# Designing a minibinder against a CRISPR-associated protein

The target is a CRISPR-associated protein from the Terrabacteria group, possibly a single domain of it.

Target sequence: MYILETFVQNLCGEFNNDEQIKRQGESGRIIHPQACHINGICNHKIKDLPKNFNGYFVIEESYYEQKGSKNFLPHLFLFTLDKNNKVVLESYEIPKSISPENFRNNNQNLKMDYKKLKKSEKFTPMIYDEENGVFTGESVSMFSPVTKFILKERVEDDILYVSEVFYEDNKKTFGFEDPIIYKRAGNL

Starting binder sequence: SEKVIKMMKIIAALTEKAADEGSEEAMKQVEEKGQELVDMEDPDVELAIPNMGLLILQLAQKPSTPFNEKLLMILLNILRKLADR

Folding the sequences together gives this model.
Amino acid sequence: MYILETFVQNLCGEFNNDEQIKRQGESGRIIHPQACHINGICNHKIKDLPKNFNGYFVIEESYYEQKGSKNFLPHLFLFTLDKNNKVVLESYEIPKSISPENFRNNNQNLKMDYKKLKKSEKFTPMIYDEENGVFTGESVSMFSPVTKFILKERVEDDILYVSEVFYEDNKKTFGFEDPIIYKRAGNL
Amino acid sequence: SEKVIKMMKIIAALTEKAADEGSEEAMKQVEEKGQELVDMEDPDVELAIPNMGLLILQLAQKPSTPFNEKLLMILLNILRKLADR
């Protein structure tokens, strides 16, 4: 099994942090939102991919719920291998023609055109290091000269750890520095 | 607090309208409502910080146009002001 296929198999599926929230509730201090990821390969939704395309496009559906507020944050990611055989995440813009509400893995009518897809100018690529089947990565994206967004991920067989933090002039403004711990609840 | 949650829903809807339509009026309203949120005498206003962060991430995934860059800077400024309270 190739390293990229192993990574994508680990990343894709349905995940939630229900167990993390239960543990925090038992300790009397809930510090994370209720969260869910639905991650699926979407190459079949993209026309005009090069023959023998060496990458996996993924729709990541991120759901957050905290104190009566619900948020949905879809992503389009491309995973490839670099010249050192490391997995690379690149963020893509969601096409303007597609409403975020419709950008979901279960939308059978969702179609994109490879020639029109554009890489994000805001989110920098993440390179993962692999050790014993565990993938770890960090990216730093500069949203302005003074505002940075740090994404840290750990991808295991059935568990994803995700930390997302904003800093302004090196002072944290928002984020989940203690990661949200997503456990697999199902497969697509 | 209901007041804070209602204001965040308004800001999110105005941001979506501004980005989708290129609406200068909606962008002005985002800035105005964002400042109203920053100025609230409500200790629960810090509960808006996660929602603002997620809204910023959502906007950052849209095409990078001069209009959307301005809108993003408005939201980043609101987040900074909320965090500084």

Every structure here, and every gain, loss or lack of change in binding, is computed rather than measured.

## Design 1: K62D and R80K

In the starting binder, our first reference, loop residue Lys62 grazes target Glu93 and Pro100, while Arg80 on helix 4 rests against target Glu168. What do K62D and R80K do together?

Prediction: They are expected to hurt, and neither is kept. Asp62 grazes only Glu93, and Lys80 still meets Glu168. Placing an acid near Glu93 may be unfavorable, but either mutation could be responsible.

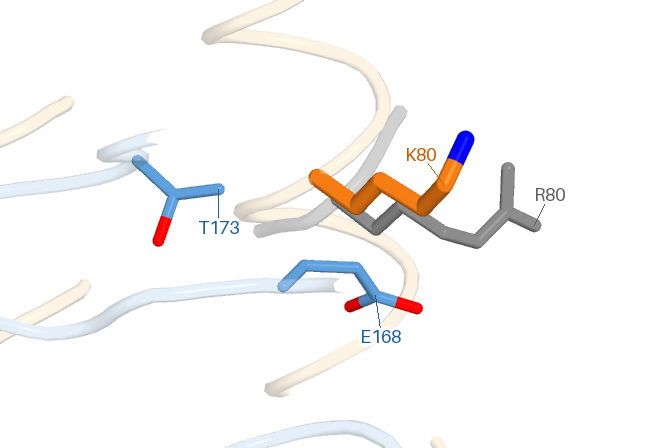
R80K beside target Glu168 and Thr173, with the old side chain gray, the new one orange and target residues blue. Only one of the repeated predictions is pictured each time, with dashes for its possible hydrogen bonds; some don't hold up in repeat predictions, and the text doesn't count them.

## Design 2: E69D

Binder Glu69, on helix 4, forms a salt bridge with target Lys122. What happens when E69D shortens it?

Prediction: Predicted binding is stronger, and this becomes the reference. Asp69 keeps the bridge, while binder Ser64 gains hydrogen bonds to target Glu121 and Lys122, and binder Gln58 to the backbone of target Phe72. The shorter acid may let neighboring residues settle closer.

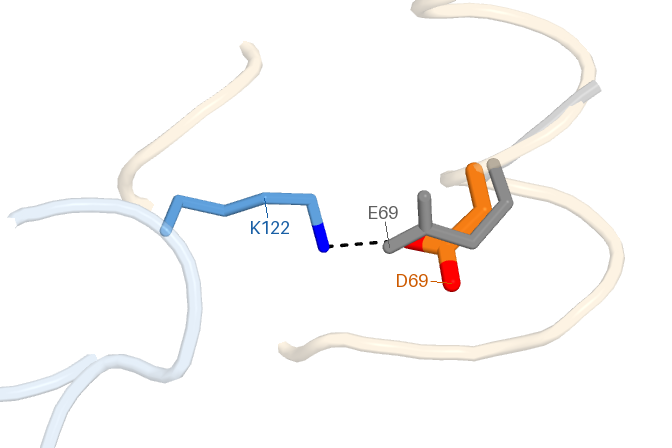
E69D beside target Lys122.

## Design 3: P63E and A83N

The binder's loop residue Pro63 lies against target Lys96, and Ala83 on helix 4 against target Thr173. How do the polar replacements P63E and A83N fare?

Prediction: The pair is predicted to be beneficial, and both join the reference. Glu63 only brushes target Glu93 and Lys96, whereas Asn83 stays against Thr173 and hydrogen-bonds to its backbone. That bond is a plausible cause, though the mutations are not separated.

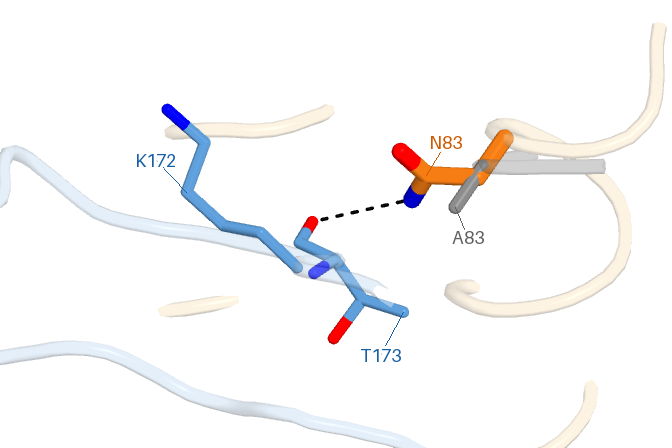
A83N beside target Lys172 and Thr173.

## Design 4: D20E and L57A

Binder Asp20, on helix 1, grazes target Lys96. Leu57, on helix 3, nestles among target Leu73, Phe123, Phe143, Phe149 and Phe166. What follows from D20E with L57A?

Prediction: Predicted binding is much weaker, so the reference stands. Glu20 has no lasting target contact, and Ala57 hardly reaches the pocket walls. An emptied hydrophobic pocket is the likelier cause, although D20E is not tested alone.

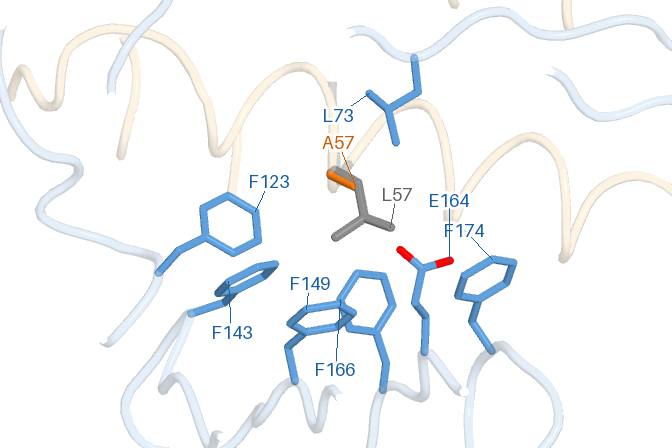
L57A among target Leu73, Phe123, Phe143, Phe149 and Phe166.

## Design 5: L57W and R80N

Binder Leu57 occupies that pocket, and Arg80 now has a salt bridge to target Glu168. What if L57W enlarges the first and R80N removes the charge of the second?

Prediction: This is expected to hurt badly and is discarded. Trp57 reaches target His75 and Glu164 but leaves Phe143 and Phe166, and Asn80 touches Glu168 without a bridge. An oversized ring and the lost charge pair may both contribute.

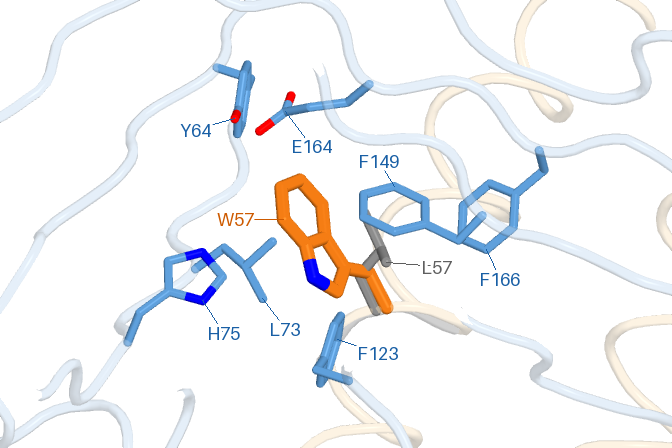
L57W among target Leu73, His75, Phe123, Phe149 and Glu164.

## Design 6: Q61Y

Binder Gln61, on helix 3, hydrogen-bonds to target His75 and the Pro74 backbone, touches Phe123, and pairs its own backbone with that of target Ile94. How does Q61Y compare?

Prediction: The mutation is predicted to be deleterious, so glutamine stays. Tyr61 keeps the Ile94 bond and lies against target His75, Phe77 and Phe123, but the bonds to Pro74 and His75 disappear. Ring packing apparently cannot replace the amide's hydrogen bonds.

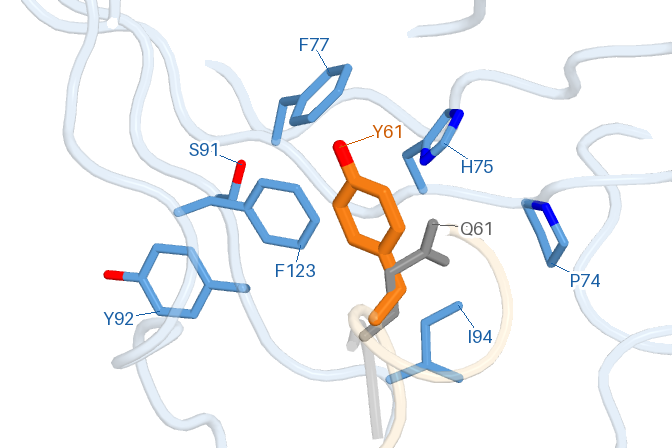
Q61Y near target Pro74, His75, Phe77, Ile94 and Phe123.

## Design 7: L57F

Binder Leu57 is surrounded largely by target phenylalanines. What does L57F, which adds a matching ring, do?

Prediction: Predicted binding is weaker, and leucine is retained. Phe57 keeps most of the pocket contacts but trades target Phe143 for His75, and binder Gln58 comes away from target Leu73. A rigid ring probably fits this space less well than an aliphatic chain.

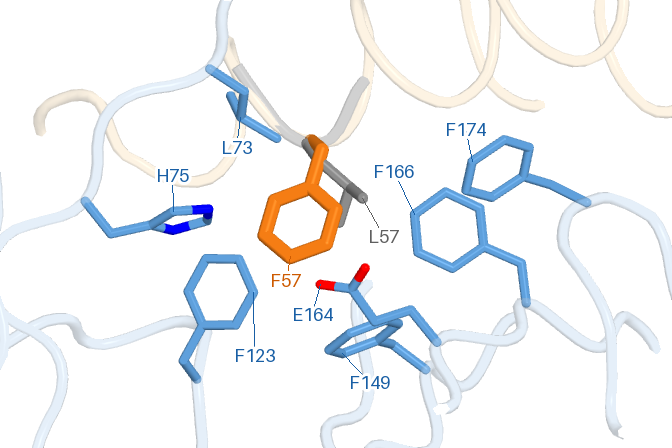
L57F among target Leu73, His75, Phe123, Phe149 and Phe166.

## Design 8: L47P and D69F

Binder Leu47, on helix 3, leans on target Lys67, and binder Asp69 pairs with target Lys122. What is the effect of L47P with D69F?

Prediction: The combination is expected to hurt and is dropped. Pro47 only skims Lys67, while Phe69 skims target Lys122 and Phe143. The lost salt bridge, the reduced packing or proline's tendency to disturb helices could each be to blame.

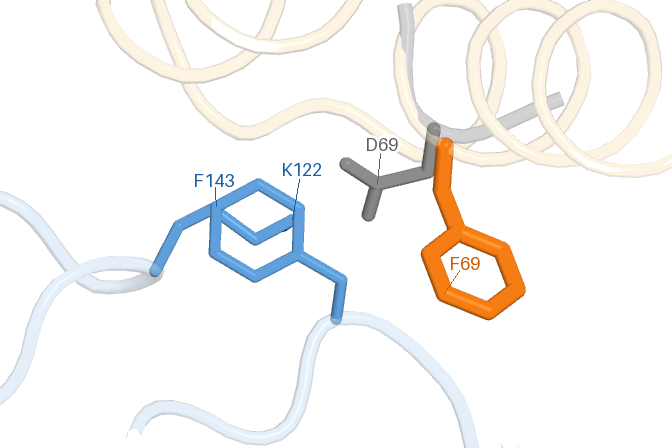
D69F beside target Lys122 and Phe143.

## Design 9: N83Y

Binder Asn83 touches target Thr173 and hydrogen-bonds to its backbone. What comes of N83Y?

Prediction: It is predicted to be strongly deleterious, and asparagine stays. Tyr83 rests on target Lys172 and Thr173 without the hydrogen bond, and binder Leu54 loses touch with target Phe174. This single mutation suggests that the site prefers a compact hydrogen-bonding group to bulk.

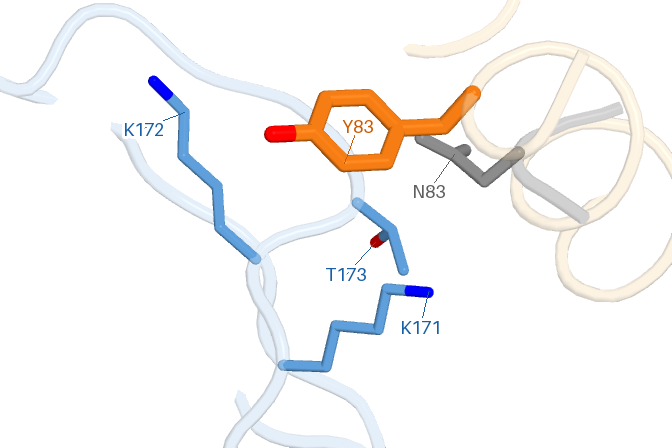
N83Y beside target Lys171, Lys172 and Thr173.

## Design 10: I49H and Q61L

On binder helix 3, Ile49 lightly touches target Thr173 and Phe174, while Gln61 bonds to target Pro74, His75 and Ile94. Where do I49H and Q61L lead?

Prediction: Predicted binding is weaker, and neither is adopted. His49 is as peripheral as isoleucine, and Leu61 contacts target Leu73, His75 and Phe123 without hydrogen bonds. As with Q61Y, losing those bonds is a likely cost, though I49H may contribute.

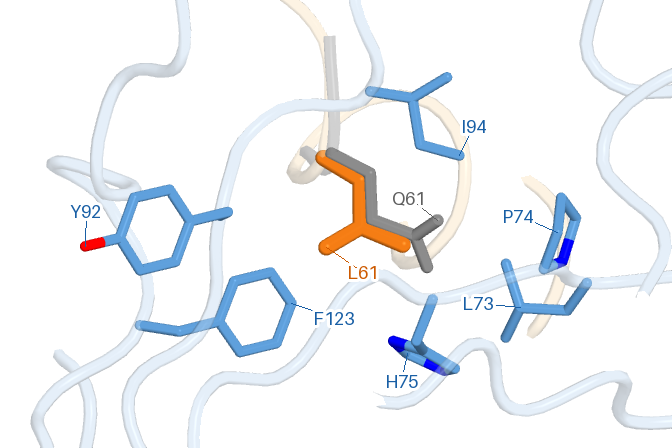
Q61L near target Leu73, Pro74, His75, Ile94 and Phe123.

## Design 11: S64Y

The binder's loop residue Ser64 hydrogen-bonds to target Glu121 and Lys122 and, through its backbone, to Glu93. How does S64Y affect the design?

Prediction: The mutation is predicted to be neutral and is not kept. The tyrosine retains the backbone bond and lies against Glu121 and Lys122, so added packing may offset the lost side-chain bonds.

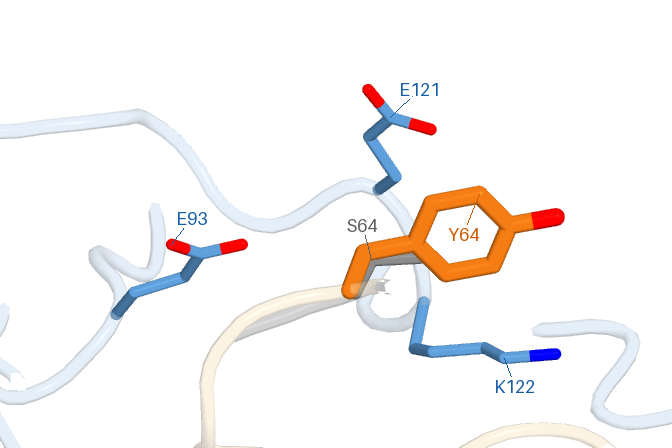
S64Y beside target Glu93, Glu121 and Lys122.

## Design 12: P50H

Binder Pro50, on helix 3, makes only glancing contact with target Gln66 and Phe174. What does P50H change?

Prediction: It is expected to help, and it enters the reference. His50 settles against target Pro33, Tyr64 and Gln66. Elsewhere, binder Asp44 gains a salt bridge to target Lys67, and binder Ile5 reaches target Ser69. The ring probably covers surface that proline cannot, and removing proline may also relax the helix.

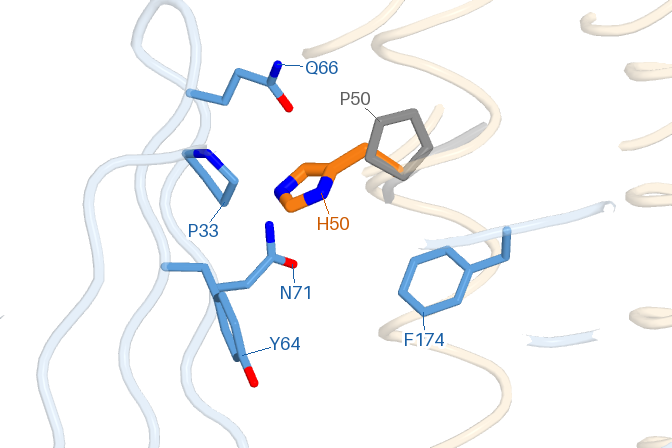
P50H near target Pro33, Tyr64, Gln66 and Phe174.

## Design 13: K62Y

Binder Lys62 sits just within reach of target Glu93 and Pro100. What happens with K62Y?

Prediction: Predicted binding is about the same, so lysine stays. Tyr62 merely brushes Glu93, which suggests that this loop position offers a ring little to grip.

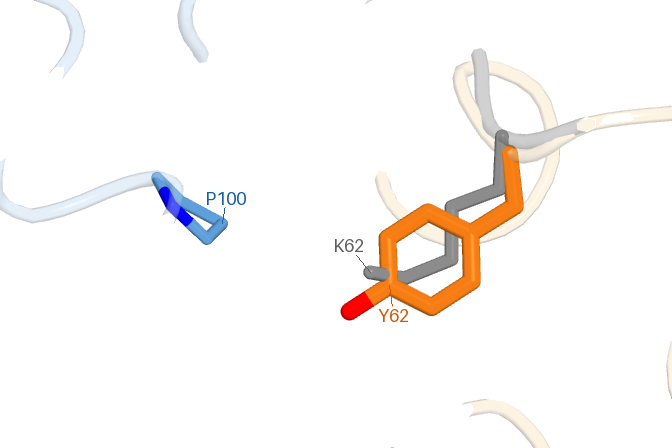
K62Y near target Pro100.

## Design 14: L57M

Binder Leu57 contacts target Leu73 and the phenylalanine cluster. How does the unbranched side chain of L57M perform?

Prediction: Little change is expected, and the reference keeps leucine. Met57 holds most of the pocket, including target Phe143, leaving Phe123 but adding Glu164 and Phe174. A flexible chain of similar size seems able to adapt where rings cannot.

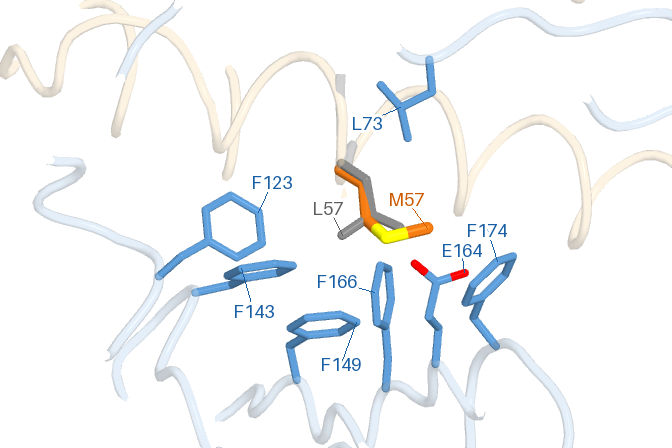
L57M among target Leu73, Phe143, Phe149, Phe166 and Phe174.

## Design 15: L79M

Binder Leu79, on helix 4, rests on target Thr173. What does the same exchange, L79M, do here?

Prediction: It is predicted to be neutral and is not carried forward. Met79 shifts to target Phe166 and Phe174, perhaps trading one patch for another of similar worth.

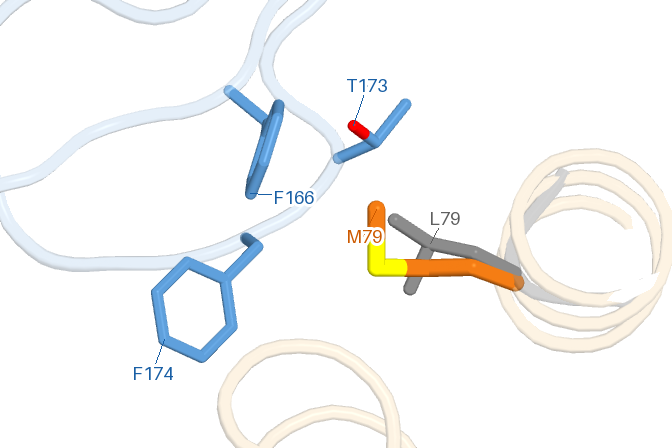
L79M near target Phe166, Thr173 and Phe174.

## Design 16: H50F and D69E

Binder His50 touches target Pro33, Tyr64 and Gln66, and binder Asp69 bridges to target Lys122. What results from H50F together with the reversion D69E?

Prediction: Predicted binding hardly moves, and the reference stands. Phe50 keeps histidine's partners and adds target Phe174 and Phe176. Glu69 keeps the bridge, but binder Ser64 loses its bond to Lys122. Given the earlier preference for aspartate, a gain at 50 might mask a loss at 69, but the pair cannot establish that.

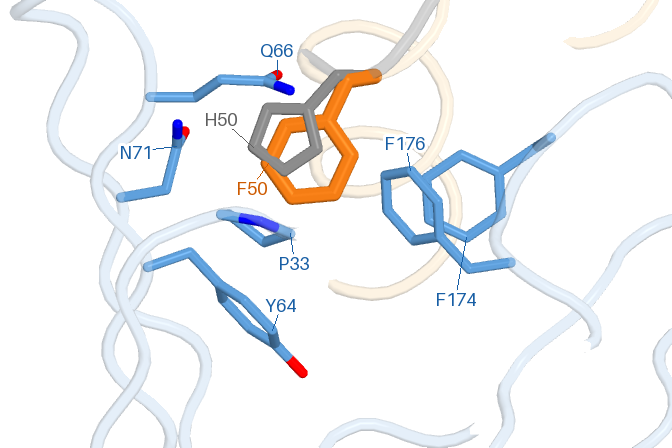
H50F near target Pro33, Tyr64, Gln66, Phe174 and Phe176.

## Design 17: L54W

Binder Leu54, on helix 3, lies against target Tyr64, Asn71 and Phe174. What does the extra bulk of L54W bring?

Prediction: The expected effect is neutral, so leucine remains. Trp54 also reaches target Pro33, Leu73 and Phe176, but binder His50 loses target Pro33 and Gln66. The neighboring rings may compete for the same surface.

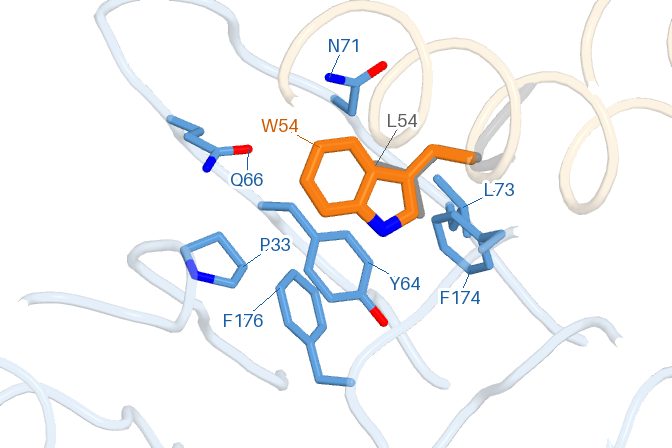
L54W among target Pro33, Tyr64, Asn71, Leu73, Phe174 and Phe176.

## Design 18: D44Y

The binder's loop residue Asp44 forms a salt bridge with target Lys67. What if D44Y replaces the charge with a ring?

Prediction: Predicted binding is essentially unchanged, and aspartate stays. Tyr44 lies against Lys67, and this packing may be worth about as much as the bridge.

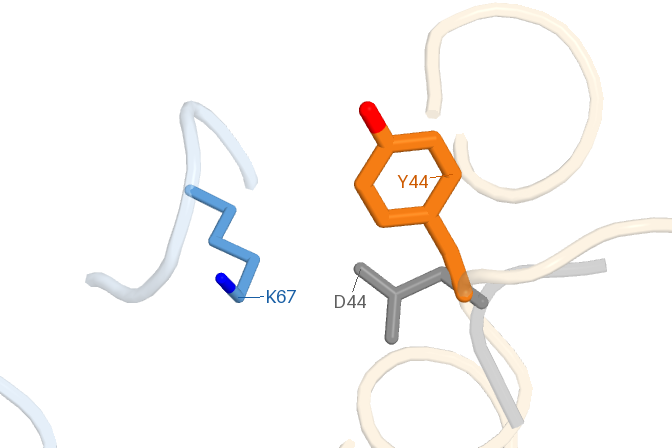
D44Y beside target Lys67.

## The final design

Design 12 is the best overall. It carries P50H, P63E, E69D and A83N, and its predicted binding is much stronger than that of the starting binder, with a confidently modelled interface.

Final binder sequence: SEKVIKMMKIIAALTEKAADEGSEEAMKQVEEKGQELVDMEDPDVELAIHNMGLLILQLAQKESTPFNDKLLMILLNILRKLNDR

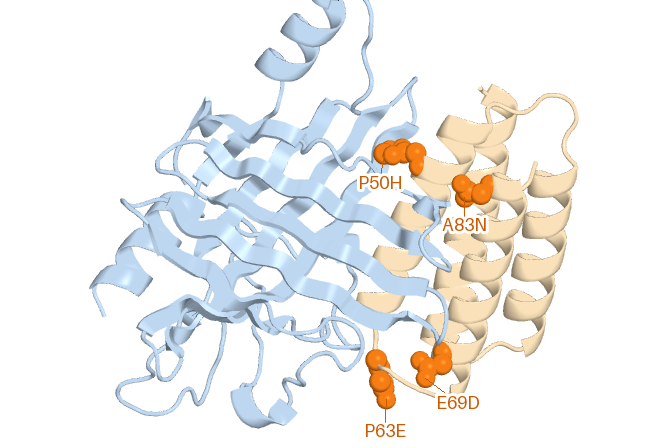
The final complex, with the target pale blue, the binder pale orange and side chains that differ from the start as orange spheres.

## What this target wants from a binder

The predictions favor an interface carried by binder helices 3 and 4. At its center, position 57 needs a medium-sized, nonaromatic hydrophobic side chain, leucine or methionine, for the target's phenylalanine-rich pocket. Binder Ile56, Ala60 and Leu76 also meet that cluster, though they are never varied. At position 50, histidine is favored over proline for covering target Pro33, Tyr64 and Gln66, and phenylalanine may serve too.

Around this core, the predictions favor specific polar partners on the binder: Gln61 for target Pro74 and His75, Asp69 for target Lys122, and Asn83 for the backbone of target Thr173. Larger side chains at binder positions 44, 54, 62 and 64 are tolerated but bring no predicted gain.

The predictions argue against aromatic rings at binder positions 57, 61 and 83. They also caution against alanine at 57, leucine at 61 and removing the acid at 69, although those mutations appear only in combination with others.